User: Which surface does this nanobody cover on its target, a PadR family transcriptional regulator from Planctomycetota?

Target: MYQRGLRDRDACMRNAIVTAKADWIRATLEPVILETIAGGATYGYDIARAIQVASDGRLLAQEGTLYPALHRLEKRGYLRATWKLSPEGRRRKHYALTAAGRRQLETVREEWASFSRAVNQILGTVHVGIVST

Starting nanobody: EVQLQASGGGLVQAGGSLRLSCAASGSGFFILLMAWYRQSPGKERELVAKSIFSGSIYADSVKGRFTISNDAAKNTVDLQMNSLKPEDTAVYYCNAVYSYTGSSSSGLNGVWGQGTQVTVSS

This is the structural model for those sequences.
């Protein structure tokens, strides 16, 4: 199955996955959703699965958390949603970033970098920051 | 459907460099992540580097020496390997997680490329 092919097995990786607390997920979910949609995910199910896979299971966006976040992002003008028919004939919302949503994503990347650096400094966690290329 | 083509392996002396490349081909898909794994004889396949959206993750053994980068327009991911050591000798595999655009029943799909041999001699 898909999840089995993505497990990390390097010599320093832990075998167990720790799921983040629900409050932390709710506080960080909107930036993560924007990233996922920018990457091409369009339906809520695909968004939830993409988050789970990208975080190695540490971020689990259940329906009760995910769909309210999508609704808020739509109401703020960061997403537009259109109803499309699935192959089975069910109506499903298709999400895309608006121009404002793309600008917001750039903003939240920068804000998160600053925020996380500050928190890590105070907590004494010894990470040299987020590795990105 | 989606296929990965890896290239760039070979024989190199310790201290040298190599650049691996992996290209995804197909139609109607988007890439969620691309990664490089490696496998030495008698060992399990291990993660080397993973490119996830705007971020990157590295195994501790390669941090500071290897750099993963992607080109979303070309659906490619590269692994620049510097300061190579004999311990880096392995078959390197690229891996991608993808979904088909517009699919209402889409799960995320995994695919592996063919391995490419990297040999680092002393």
């Amino acid at each position: 199955m898909y999840q089995r092919g993505l497990r990390d097995r390097d010599a320093c990786m832990r075998n167990a996955i720790v799921t983040a607390k629900a409050d932390w997920i709710r506080a960080t979910l909107e930036p993560v959703i924007l990233e996922t949609i920018a990457g091409g995910a369009t339906y809520g199910y695909d968004i939830a699965r993409a988050i789970q896979v990208a975080s190695d299971g540490r971020l689990l966006a259940q329906e009760g958390t995910l769909y309210p976040a999508l609704h808020r992002l739509e109401k703020r003008g960061y997403l537009r949603a259109t109803w499309k028919l699935s192959p089975e004939g069910r109506r499903r919302k298709h999400y895309a970033l608006t121009a404002a949503g793309r600008r917001q994503l750039e903003t939240v990347r920068e804000e998160w970098a600053s925020f996380s650096r500050a928190v890590n400094q105070i907590l004494g966690t010894v990470h040299v920051g987020i590795v990105s290329t | 459907e989606v296929q990965l083509q890896a290239s760039g392996g070979g024989l190199v002396q310790a201290g040298g460099s190599l650049r691996l490349s992996c290209a995804a081909s197909g139609s109607g898909f988007f890439i969620l992540l691309m990664a490089w794994y490696r496998q030495s004889p008698g060992k399990e396949r291990e993660l080397v580097a993973k490119s996830i959206f705007s971020g990157s993750i590295y195994a501790d053994s390669v941090k500071g020496r290897f750099t993963i980068s992607n080109d979303a327009a070309k659906n490619t991911v590269d692994l620049q390997m510097n300061s190579l050591k004999p311990e880096d000798t392995a078959v390197y595999y690229c891996n991608a997680v993808y979904s088909y655009t517009g699919s209402s029943s889409s799960g995320l799909n995994g695919v592996w490329g063919q391995g490419t041999q990297v040999t680092v001699s002393s």

Reply: It covers a helical patch where the target's Thr36, Ala50, Val53 and Ala54 lie among charged Glu35, Asp46, Arg49 and Arg109, plus loops bearing Gly40, Ala41 and Glu88. Numbering runs sequentially along each chain, not by an antibody scheme. All structures and binding effects here are predictions, and experiments might disagree.

User: What does L32W/L108E do to the starting binder?

Reply: Binder Leu32, in CDR1, rests on target Ala50 and Val53, and Leu108, in CDR3, on Arg49 and Val53. The pair is expected to reduce affinity. No reliable pose emerges; bulk or charge may suit this nonpolar spot poorly.

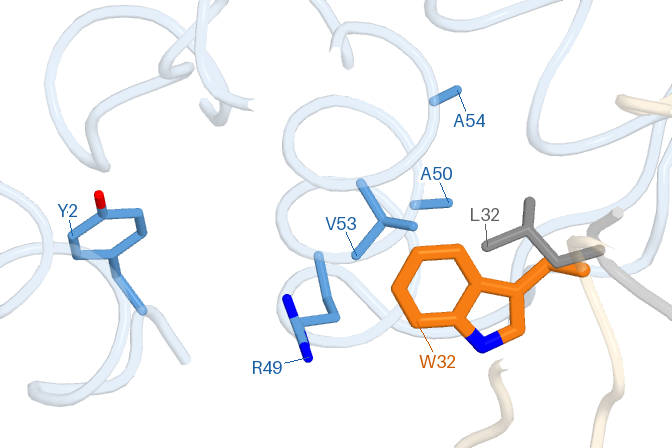
L32W is shown near target Ala50 and Val53, with the old side chain gray, the new orange and target residues blue. The close-ups each come from a single predicted structure, whose polar contacts are dashed; the description keeps to bonds found in a majority of the models.

User: What about V97F/S104F/L108F?

Reply: In the binder's CDR3, Val97 has no steady contact, Ser104 hydrogen-bonds to target Glu88, and Leu108 meets Arg49 and Val53. These substitutions are predicted to diminish binding. The pose is uncertain, though three added rings could crowd the interface.

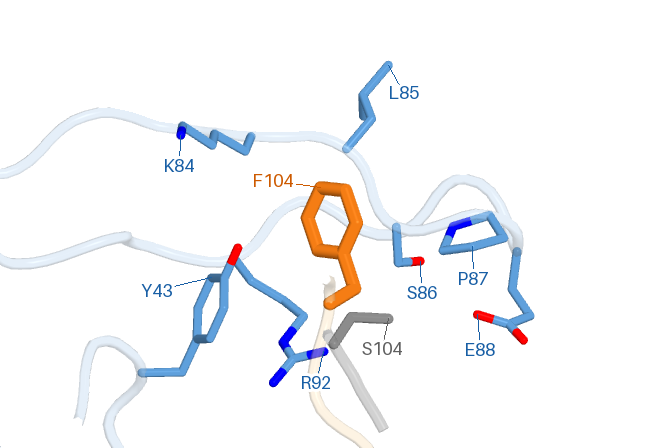
S104F is shown near target Pro87, Glu88 and Arg92.

User: And T101G/S104D/S106G?

Reply: Binder Thr101 has no stable partner, while Ser104 and Ser106 hydrogen-bond to target Glu88 and Asp46, respectively. This trial is expected to enhance affinity and becomes the running best. Asp104 forms salt bridges with target Arg90 and Arg92, and its backbone bonds to Glu88, as does binder Ser103. Gly101 grazes the target and Gly106 loses contact. The bridges plausibly outweigh repulsion from Glu88, though no substitution is isolated.

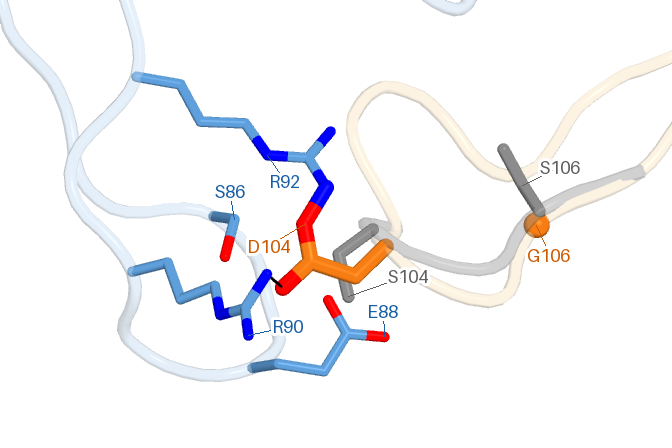
S104D and S106G are shown with target Glu88, Arg90 and Arg92, the old binder overlaid on the new pose.

User: How does F53K fare on that design?

Reply: The binder's Phe53, in CDR2, lies against target Thr36, Gly39 and Ala54. Lysine is expected to hurt badly. No dependable pose results, probably because a flexible, charged chain cannot replace a ring covering these small residues.

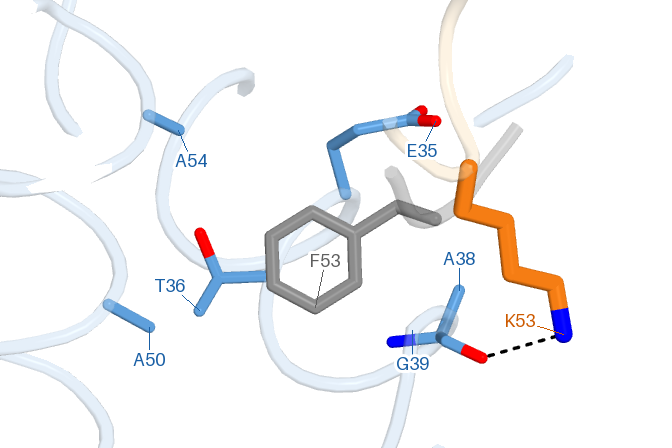
F53K is shown near target Thr36, Gly39 and Ala54.

User: What happens with G101T/L108V?

Reply: Binder Gly101 skims target Tyr43, Asp46 and Pro87, and Leu108 sits against Arg49 and Val53. Together the substitutions are predicted to boost binding, so both carry forward. The restored Thr101 touches only lightly, and Val108 keeps leucine's partners. A shorter side chain may fit more neatly, but the contacts show no clear cause.

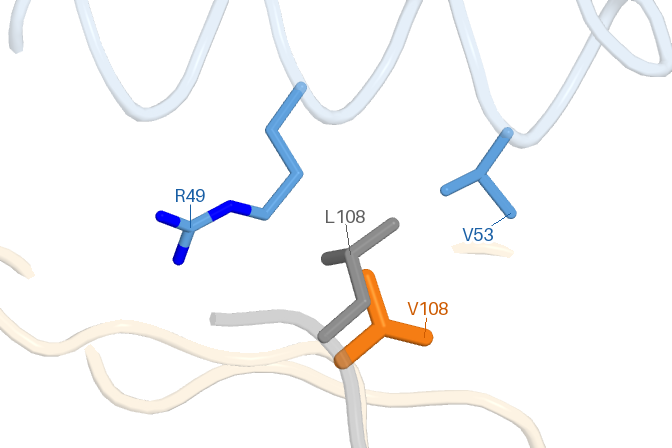
L108V is shown beside target Arg49 and Val53.

User: And L32I alone?

Reply: Binder Leu32 leans on target Ala50 and Val53. Isoleucine is expected to help and joins the running best. It keeps both contacts and adds Ala54, while binder Phe30 reaches target Ala50. Branching nearer the backbone seems to fit this helix better at the same size.

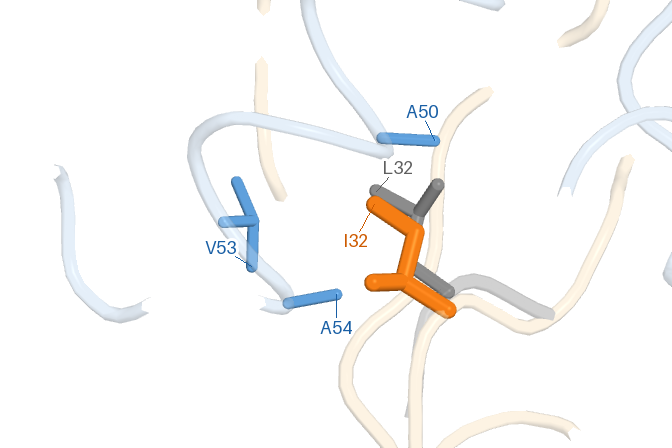
L32I is shown with target Ala50, Val53 and Ala54.

User: What does F53M/S54T/G107S do?

Reply: Binder Phe53 covers target Thr36, Gly39 and Ala54, Ser54 hydrogen-bonds to Glu35 and Arg109, and Gly107 brushes Arg49. The combination is expected to reduce affinity sharply. Met53 meets Glu35, Thr36 and Ala50 instead, Thr54 loses both hydrogen bonds, and Ser107 stays marginal. Binder Phe30 also leaves target Ala50. Disturbed CDR2 contacts are the likely cost.

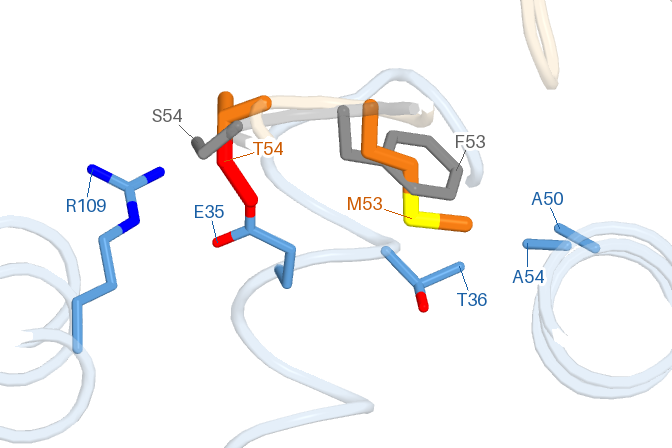
F53M and S54T are shown near target Glu35, Thr36 and Arg109, the old binder overlaid on the new pose.

User: How about S105D?

Reply: Binder Ser105 has no lasting target contact. Predicted affinity is about unchanged, and the running best stays. Aspartate finds no partner either, which probably explains the indifference.

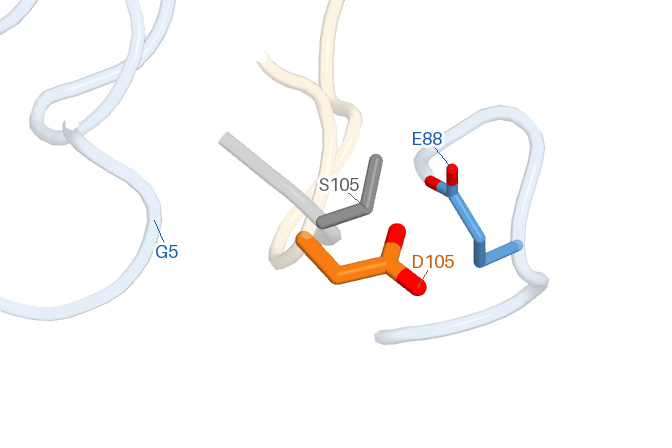
S105D is shown with target Gly5 and Glu88, the old binder overlaid on the new pose.

User: What comes of I32Y/I52V?

Reply: Binder Ile32 contacts target Ala50, Val53 and Ala54, and Ile52 also meets Ala54. The pair is predicted to diminish binding greatly. Tyr32 trades Ala54 for Arg49, while Val52 keeps its contact. Binder Lys50 gains a salt bridge to target Asp56, but binder Phe30 leaves Asp46 and Ser99 loses its bond to Arg49. Tyrosine's bulk may displace its neighbors, though valine could share the blame.

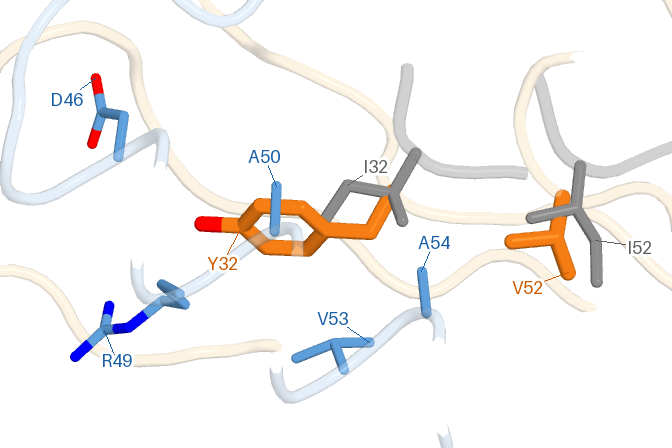
I32Y and I52V are shown near target Arg49, Ala50, Val53 and Ala54.

User: And F53Q/S103I?

Reply: Binder Phe53 rests on target Thr36, Gly39 and Ala54, while Ser103 just grazes Tyr45 and Arg49. This trial is expected to hurt severely. It yields no trustworthy pose; losing the ring may be enough, as F53K suggests.

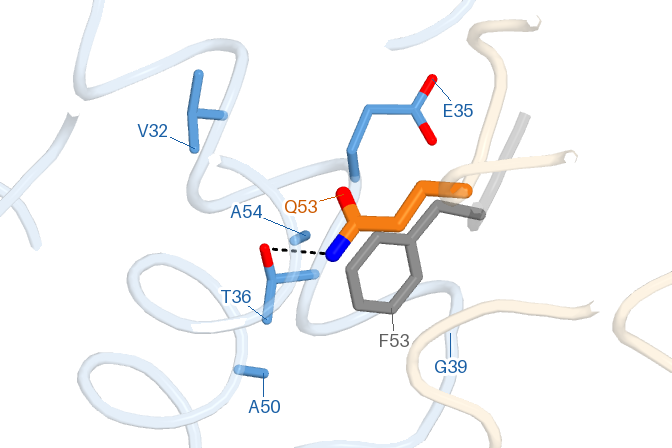
F53Q is shown near target Thr36, Gly39 and Ala54.

User: What about Y100S/T101G?

Reply: Binder Tyr100 lightly touches target Asp46, and Thr101 now lies against Tyr43. The substitutions are expected to enhance affinity, giving a new running best. Both new residues make only glancing contacts, but the pose shifts. Binder Ser99 gains a hydrogen bond to target Asp46, Val97 meets Val53, and Ile32 trades Ala54 for Arg49, although binder Gly102 loses backbone bonds to Asp46 and Arg92. Smaller residues may let CDR3 settle differently. Since an earlier gain included the reverse substitution, G101T, glycine's value is unclear.

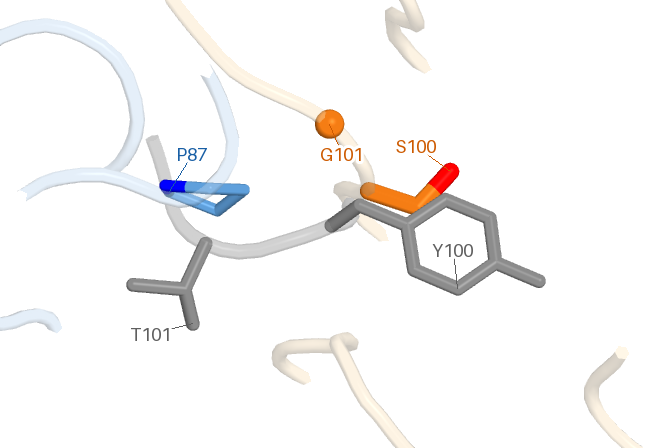
Y100S and T101G are shown with target Pro87, the old binder overlaid on the new pose.

User: How does S54K/D104Y compare?

Reply: Binder Ser54 hydrogen-bonds to target Glu35 and Arg109, while Asp104 pairs with Arg90 and bonds to Glu88 through its backbone. A large drop in affinity is predicted. Lys54 loses the hydrogen bonds and puts positive charge beside Arg109, and Tyr104 rests on target Tyr45 without a salt bridge. Either loss could be responsible.

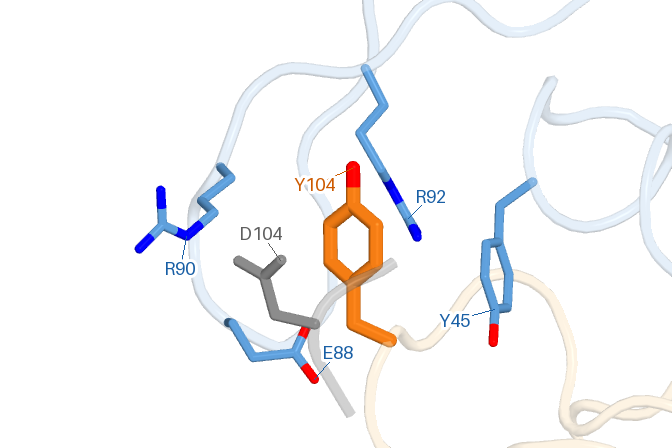
D104Y is shown with target Tyr45, Glu88, Arg90 and Arg92.

User: And S99H?

Reply: The binder's Ser99 hydrogen-bonds to target Asp46 and Arg49. Histidine is predicted to diminish binding substantially. It keeps only Asp46, the pose shifts, and binder Ile32 and Gly102 lose their hold on target Arg49. The ring is probably too large to link both charged residues as the small hydroxyl does.

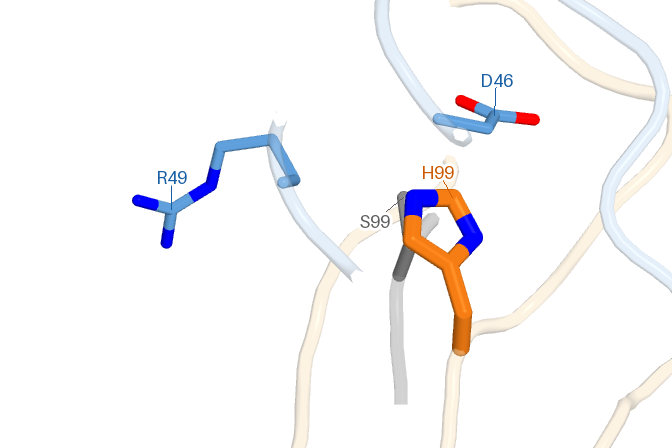
S99H is shown beside target Asp46 and Arg49.

User: What does F30N/D104R do?

Reply: Binder Phe30, in CDR1, spans target Gly40, Ala41, Asp46 and Ala50, and Asp104 pairs with Arg90. The substitutions are expected to reduce affinity steeply. With no reliable pose, lost ring packing and repulsion from Arg90 are both only plausible causes.

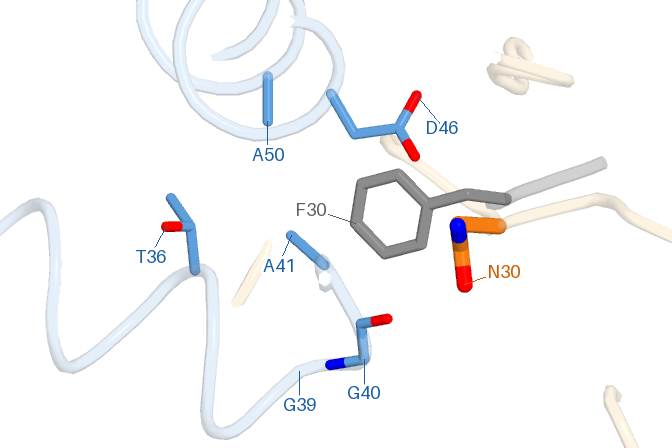
F30N is shown near target Gly40, Ala41, Asp46 and Ala50, the variant overlaid on the earlier pose.

User: How about F53Q/S99N/G101F?

Reply: Binder Phe53 covers target Thr36, Gly39, Ala50 and Ala54, Ser99 links Asp46 and Arg49, and Gly101 skims Tyr45, Arg49 and Pro87. This set is expected to hurt considerably. The pose is unresolved, but it alters binder positions 53 and 99, each sensitive on its own.

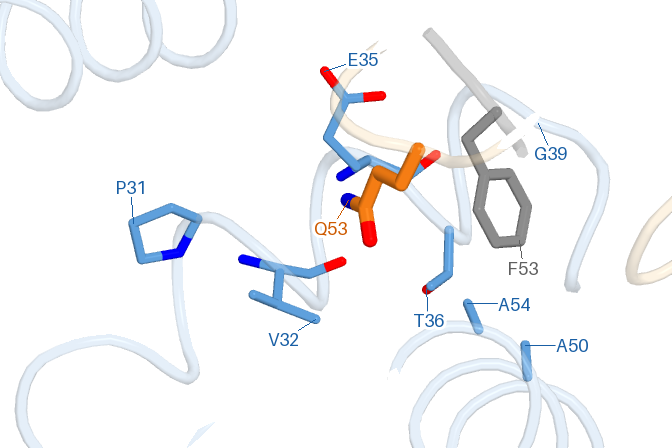
F53Q is shown near target Thr36, Ala50 and Ala54, the variant overlaid on the earlier pose.

User: And F30R/N95E/S105R?

Reply: Binder Phe30 lies across target Gly40, Ala41, Asp46 and Ala50, Asn95 has no steady partner, and Ser105 brushes Arg49 and Glu88. The trio is predicted to diminish binding strongly. In a shifted pose, Arg30 retains only Gly40, Arg105 has no stable contact, and binder Ile32 leaves target Arg49 and Val53. Glu95 gains a salt bridge to target Arg9, apparently too little to offset the lost packing.

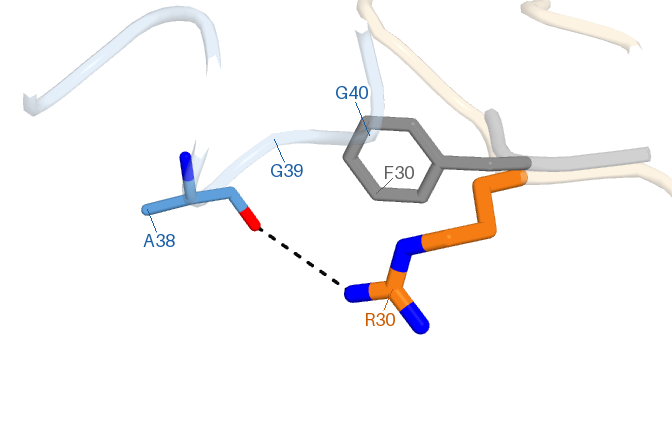
F30R is shown near target Gly39 and Gly40, the old binder overlaid on the new pose.

User: Which design comes out best, and what does this target want?

Reply: The overall best carries L32I/Y100S/T101G/S104D/S106G/L108V, which together are expected to enhance affinity greatly over the start, with a confidently modelled interface.

Final nanobody: EVQLQASGGGLVQAGGSLRLSCAASGSGFFIILMAWYRQSPGKERELVAKSIFSGSIYADSVKGRFTISNDAAKNTVDLQMNSLKPEDTAVYYCNAVYSSGGSDSGGVNGVWGQGTQVTVSS

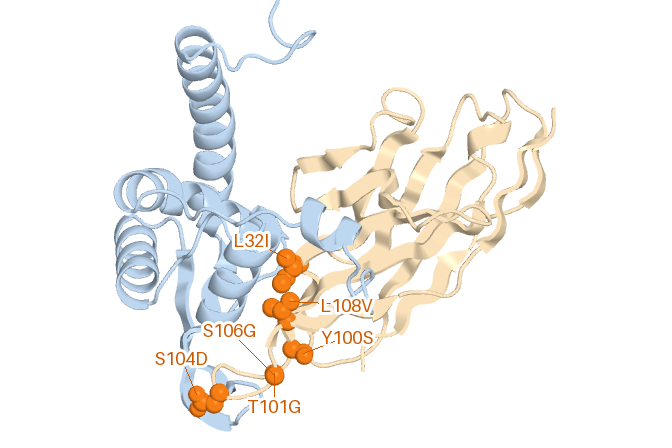
The whole final complex shows the target in pale blue, the binder in pale orange and side chains differing from the start as orange spheres.

The predictions favor phenylalanine at binder positions 30 and 53, covering the target's small residues from Thr36 to Ala41 and at Ala50 and Ala54. They favor branched aliphatic side chains, binder Ile32, Ile52, Val97 and Val108, along the target helix from Arg49 to Ala54.

For the charged surroundings, they favor small polar partners: binder Ser54 for target Glu35 and Arg109, Ser99 for Asp46 and Arg49, Ser103 for Glu88 and Arg92, and Asp104 for Arg90. The CDR3 stretch around binder positions 100 and 101 fares best with small residues.

They disfavor replacing either phenylalanine, enlarging binder Ser54 or Ser99, placing rings at 32, 104 or 108, and putting positive charge beside the target's arginines. Most of these warnings rest on combined substitutions; only F53K and S99H show a predicted loss in isolation.